# Side-chain replacements in a minibinder against a DUF1349 protein

The starting design is an 85-residue minibinder that sets its first strand and third helix against the N-terminal region of its target, a DUF1349 domain-containing protein from Pseudomonadota. All structures, and all gains, losses and unchanged outcomes, are computed estimates rather than measurements.

Target sequence: MPTEFDLSSLTINGGANGSAQISDSRIELSAGPDTDWFHHPAEEFRKANVISVARTIEIPAFSVIARVSVGFKSSYDAGAIFLKCDDENWAKIAFELSGAGKPTIVSVVTRGISDDSDGPVWLGESVWLRLSCDGETIAFHFSEDGKFWNFQRWFSLPGLAKRPLTIGFGAQSPTGDGCVASFEGIELRPGQITNLRDGS

Starting design: MKKESKKIMKILKKLLGPEAAEKVKENLGVKDVTMKEAKKIMKKQLKKSGSTVSIYPNEKGDYVYEVYVDKDGNIVLALKSKKND

Folding the sequences together gives this model.
């Protein structure tokens, strides 16, 4: 049974350069300039200054779902769903304007350092994104209609078995002057996905 | 004038512009609440159809301002809360 993501339980992060607008149907995040969440794989460079809204979660298995749209203006502008075990171990799936100037589904898995992966170019104005946890692993999916889910990535993080975990939404403008990301149709579904690759 | 009142007005003017900030000061005030109280208020207000809340962390990120707007576009409530309060 799907459970409504309780928007009234959210915690807001990201200094004065970002803001959030919440209604009963929508979260809208305004990212400030020079904002990112990324741990460079080779250099001692870490950034974690994005506007984000998050909650804790205690149940062992779940999926977080939203239809994401982003007012892209500059490379790497993005809106993302994330899961965080701690400051060194986290992951996000994003709708992002790539360095090649194309809207792209991008994922980042961080275990001390970040492991970036470009998924498909996505030419629609919005995309459904799903972050799922089965208690031991995390899976990322994307969808045109919120009904058929294309598999993107499957992995784990140190600390994933501990509770509470942090889940939420973030927005970034790493090279730009800001952007707005919108999250609609937000759901939190308890339980695990039986088959990660059959569209369910 | 108290130092806190000057700080609050500076923040509101930056967030809302000088005219709207004065309306909030004169007519509603900004309520100091705990984070727990702020979450309870948000739950109640967002049940009202067409209601929105705009949320502005301060520059340090240790305070959060919330401005509630009803379906007609009127500012009906303004809150200040401290993180982890």
């Amino acid at each position: 049974m799907p459970t409504e993501f309780d928007l009234s339980s959210l915690t807001i992060n990201g200094g004065a350069n970002g803001s959030a607008q919440i209604s009963d149907s929508r979260i809208e995040l305004s990212a400030g300039p020079d904002t990112d969440w990324f741990h460079h794989p080779a250099e001692e460079f870490r950034k974690a200054n994005v506007i984000s809204v998050a909650r804790t979660i205690e149940i062992p298995a779940f999926s977080v779902i939203a239809r994401v749209s982003v007012g892209f203006k500059s490379s790497y502008d993005a809106g993302a769903i994330f899961l965080k075990c701690d400051d060194e171990n986290w992951a996000k799936i994003a709708f992002e304007l790539s360095g090649a100037g194309k809207p792209t589904i991008v994922s980042v898995v961080t275990r001390g350092i970040s492991d970036d992966s470009d998924g498909p170019v996505w030419l629609g104005e919005s995309v459904w994104l799903r972050l799922s946890c089965d208690g031991e692993t995390i899976a990322f999916h994307f969808s045109e209609d919120g009904k058929f889910w294309n598999f993107q990535r499957w992995f784990s993080l140190p600390g994933l078995a501990k509770r509470p975990l942090t889940i939420g939404f973030g927005a970034q403008s790493p090279t730009g002057d800001g952007c707005v990301a919108s999250f609609e149709g937000i759901e939190l579904r308890p339980g695990q996905i039986t088959n990660l690759r059959d569209g369910s | 004038m108290k130092k806190e009142s000057k700080k609050i007005m500076k923040i509101l003017k930056k967030l809302l512009g000088p005219e709207a900030a004065e309306k909030v000061k004169e007519n509603l005030g900004v309520k100091d609440v705990t984070m727990k109280e702020a979450k309870k208020i948000m739950k109640k207000q967002l049940k009202k159809s067409g209601s929105t809340v705009s949320i502005y962390p301060n520059e340090k990120g240790d305070y959060v301002y919330e401005v509630y707007v009803d379906k007609d576009g009127n500012i009906v409530l303004a809150l200040k809360s401290k993180k982890n309060d």

Target residues are always identified as such; all others belong to the binder. The first strand pairs with a target strand through backbone hydrogen bonds from V53 to target I22 and from I55 to target A20. On the third helix, M42 and K43 rest against target S8, and L46 against target I22 and S23. K83, in a loop, hydrogen-bonds to target N13 and the backbone of target I12.

Each candidate is made from, and compared with, the best design so far, called the reference.

## M42Y

Variant M42Y, assessed against the target, shows a predicted loss in affinity. Tyrosine keeps methionine's contact with target S8, reaches target I22 and hydrogen-bonds to the backbone of target L7, which L46 now also touches. These added contacts do not explain the loss, although accommodating a rigid ring may carry a cost.

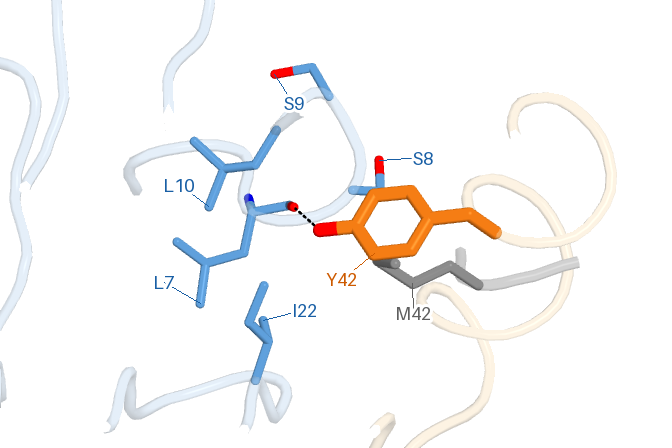
M42Y, with the old side chain in gray, the new one in orange and target L7, S8, S9, L10 and I22 in blue. Throughout, dashed lines are the polar contacts of just the one model drawn; a bond that most other predictions lack is treated as absent in the text.

## I55V

I55V is expected to make the binder bind the target worse. Valine retains the backbone bond to target A20 and the contact with target I12, but no longer reaches target I22. The hydrogen bond from S54 to target Q21 also disappears. One carbon smaller, valine probably fills this hydrophobic patch less completely.

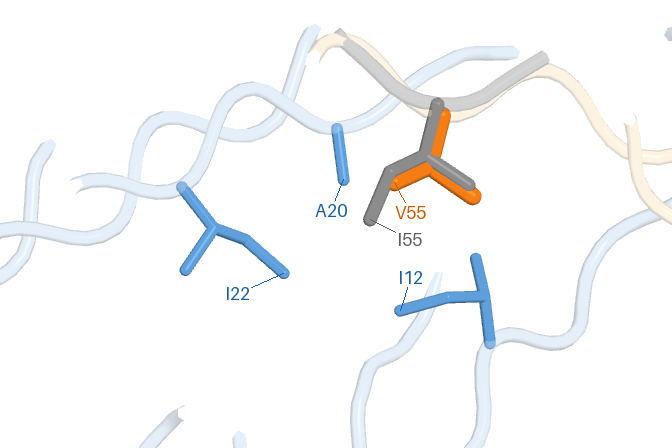
I55V beside target I12, A20 and I22.

## V53I

With V53I, predicted affinity is greatly diminished versus the reference. Valine lies against target I22 and pairs with its backbone, whereas the candidate cannot be placed reliably on the target. Such a response to one added carbon suggests a closely fitted site.

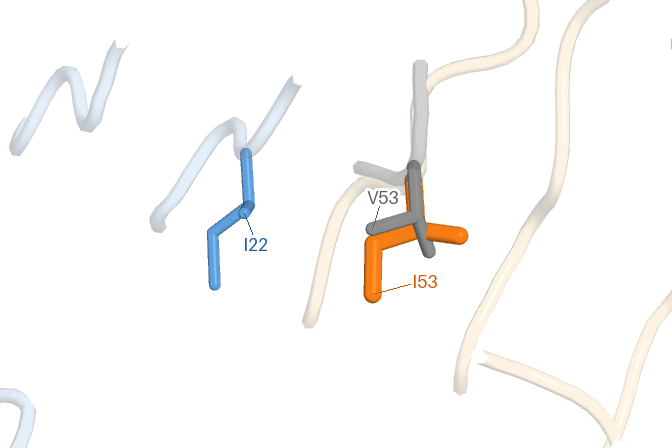
V53I laid onto the reference pose, with target I22.

## I55P

Variant I55P shows a large computed loss in affinity. No dependable binding arrangement emerges. Proline lacks the amide hydrogen used in strand pairing and constrains the backbone, so it plausibly disrupts both the bond to target A20 and the packing against target I12 and I22.

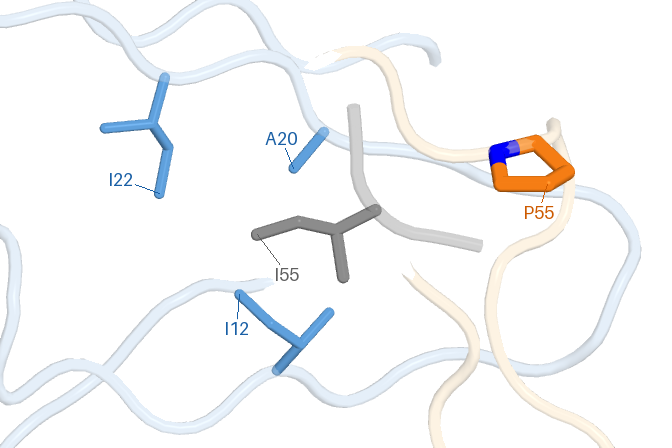
I55P superimposed on the reference pose, near target I12, A20 and I22.

## L46K

L46K is predicted to make the binder hold the target far more weakly. Leucine covers target I22 and S23, while the lysine candidate has no well-defined position. A likely cause is the cost of drawing a charged group out of water next to a hydrophobic side chain.

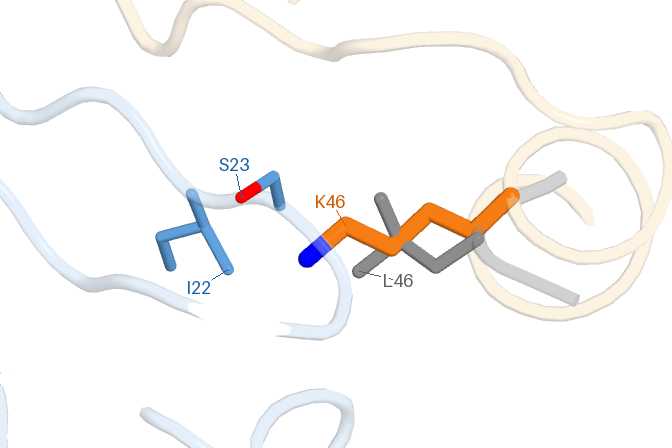
L46K laid onto the reference pose, with target I22 and S23.

## I55L

With I55L, modelled affinity improves over the reference. Leucine preserves the contact with target I12 and the backbone bond to target A20, and exchanges packing against target I22 for packing against target A20. It matches isoleucine in size but branches farther from the backbone, a shape that may suit this patch better. I55L is carried forward.

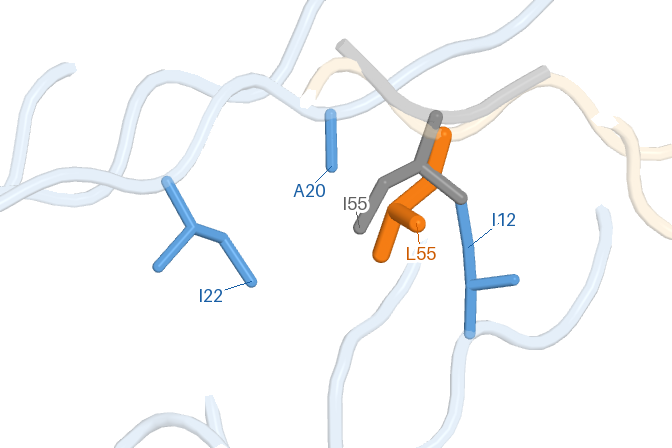
I55L among target I12, A20 and I22.

## V53Y

Variant V53Y, evaluated against the target, gives a large predicted drop in affinity. Valine's backbone bond and packing with target I22 cannot be compared with new contacts, because the candidate's placement is uncertain. Tyrosine may be too bulky for the position.

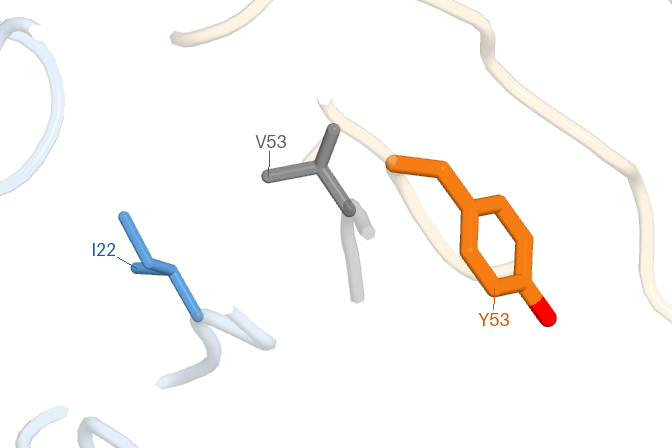
V53Y overlaid on the reference pose, beside target I22.

## M42F

M42F makes the binder bind much worse in the prediction. In the current reference, methionine touches target S8 and I22. Phenylalanine keeps both and adds target L7, but a hydrogen bond from K39 to target T11 is lost. Together with M42Y, this suggests that a ring here disturbs the seating of the helix even as it touches more of the target.

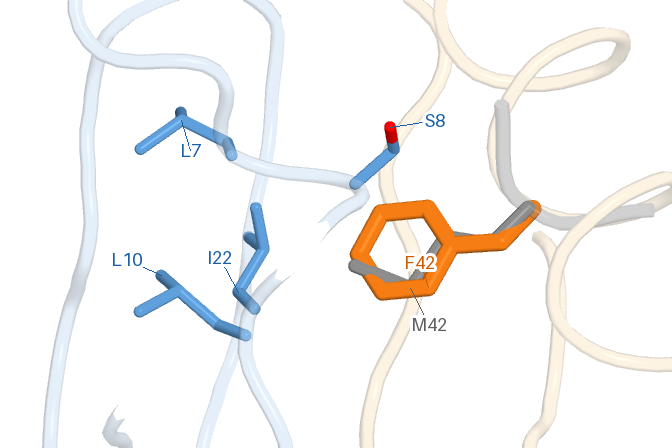
M42F with target L7, S8, L10 and I22.

## K39Y

For K39Y, computed affinity falls far below that of the reference. Lysine donates a hydrogen bond to target T11, and the candidate yields no trustworthy complex. A stiff aromatic side chain probably cannot position a donor as the flexible lysine does.

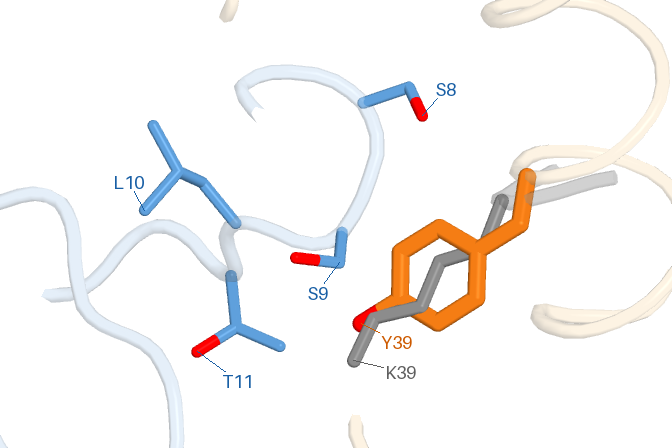
K39Y with target S8, S9, L10 and T11.

## K43F

Variant K43F registers a large loss in predicted affinity. Lysine lies against target S8, but with phenylalanine the binding geometry is unresolved. The nearby target residues D6, S8 and S9 are polar, and may be poor partners for a ring with no polar group.

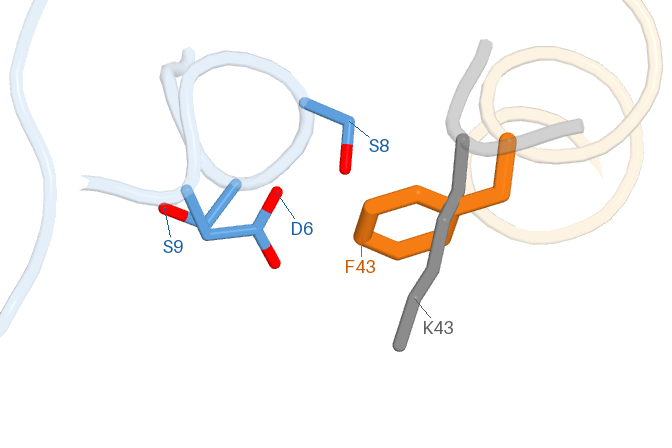
K43F laid onto the reference pose, near target D6, S8 and S9.

## K80I

K80I is expected to make the binder bind the target better. Neither side chain at this third-strand position makes a lasting target contact, and L55 ceases to pack against target A20, so the contacts do not account for the gain. Isoleucine favors strand conformations and might stabilize the binder's own sheet. K80I joins I55L in the reference.

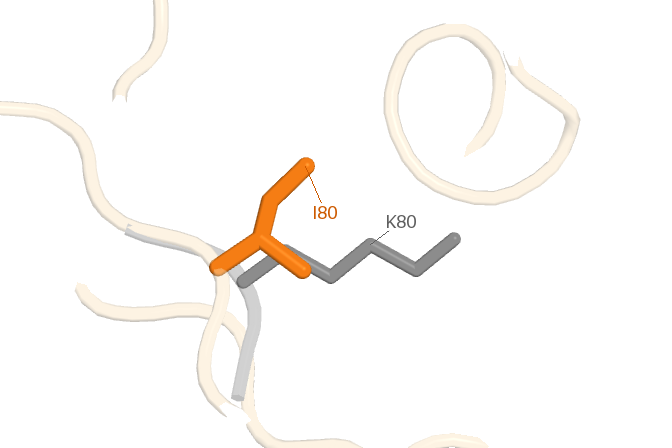
K80I, with no target residue close enough to be drawn.

## V53E

With V53E, predicted affinity is sharply reduced from the reference. Valine supplies a backbone bond to target I22, while the glutamate candidate finds no convincing placement. A longer, charged side chain with less preference for strands probably fits poorly beside that hydrophobic target residue.

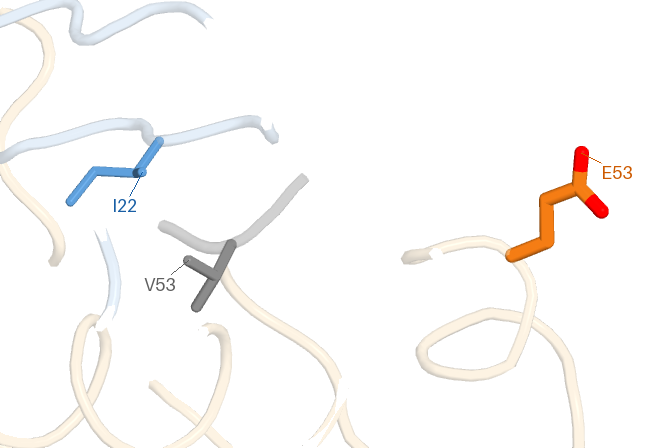
V53E superimposed on the reference pose, with target I22.

## V53F

Variant V53F, modelled against the target, shows a large loss in affinity. The backbone bond to target I22 persists, leaving no lost contact to explain the result. Isoleucine, tyrosine, glutamate and phenylalanine are all larger than valine, which points to size as a possible shared problem.

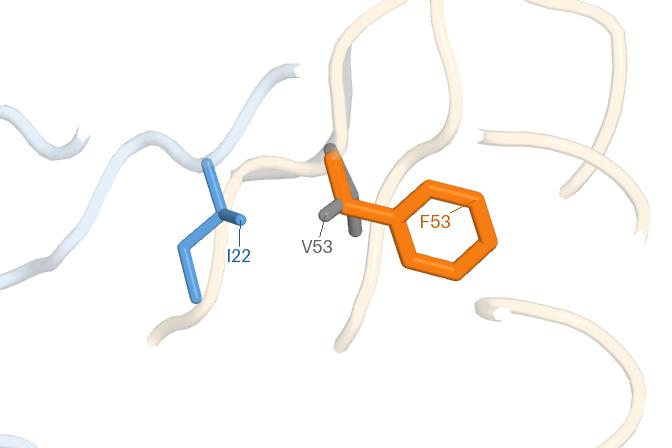
V53F beside target I22.

## L55F

L55F is predicted to make the binder bind far less well. Leucine touches target I12 and pairs with the backbone of target A20, whereas the candidate cannot be positioned with confidence. Hydrophobicity alone appears insufficient here, and the broad ring may hold the paired strands apart.

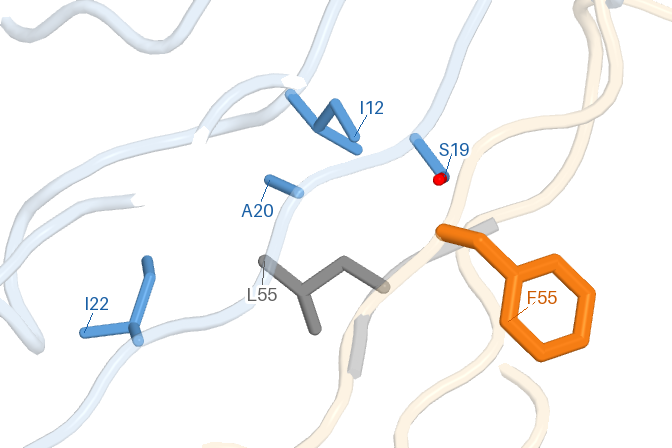
L55F overlaid on the reference pose, with target I12, S19, A20 and I22.

## K43H

With K43H, computed affinity stays about level with the reference. Histidine forms a hydrogen bond to target S8 in place of lysine's packing contact. The contrast with K43F suggests that a ring is tolerated here if it is polar. The reference keeps K43.

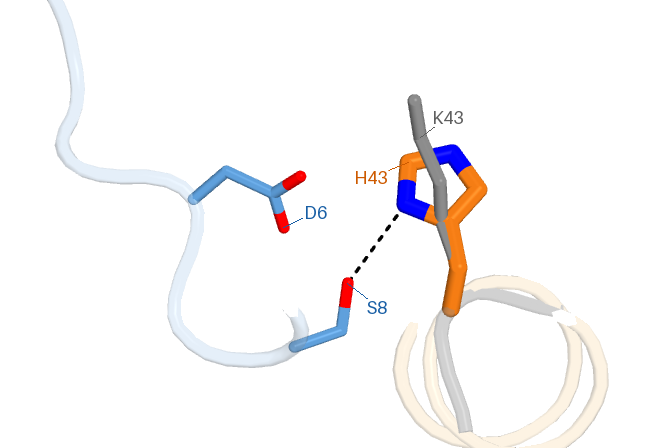
K43H near target D6 and S8.

## I55L+K80I

The best design overall carries I55L+K80I. It is predicted to bind far better than the starting design, and its interface is modelled with confidence.

Final design: MKKESKKIMKILKKLLGPEAAEKVKENLGVKDVTMKEAKKIMKKQLKKSGSTVSLYPNEKGDYVYEVYVDKDGNIVLALISKKND

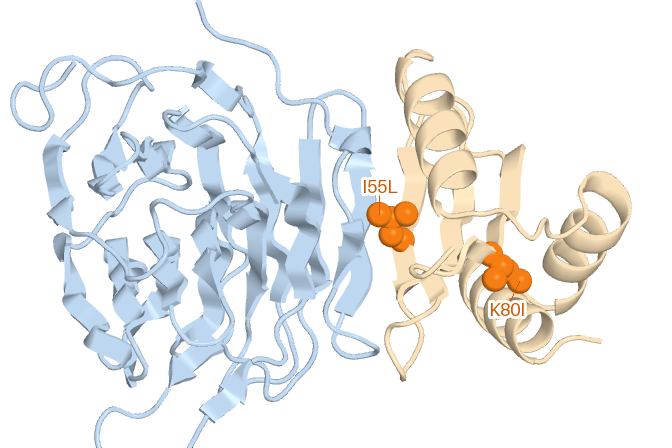
The whole final complex, with the target in pale blue, the binder in pale orange and the side chains changed by I55L+K80I as orange spheres.

## What this target wants from a binder

The predictions favor a binder strand that pairs with the backbone of target A20 and I22 and carries aliphatic side chains of closely matched size. Position 53 does best as valine, with every larger replacement tried faring far worse. Position 55 prefers leucine, followed by isoleucine; valine, and especially proline and phenylalanine, are disfavored. In the final design, L55, P57 and V64 gather around target I12, whose backbone is held by K83.

On the helix, the predictions favor nonaromatic, hydrophobic M42 and L46 next to polar residues. K39 hydrogen-bonds to target T11 and the backbone of target S9 and L10, and position 43 accepts lysine or histidine against target S8. Away from the interface, isoleucine is preferred to lysine at position 80, so residues without target contacts also deserve attention.

The modelled outcomes argue against charge at positions 46 and 53, and against the phenylalanine or tyrosine replacements tried at positions 39, 42, 43, 53 and 55. On this surface, a suitable shape appears to matter more than additional contacts.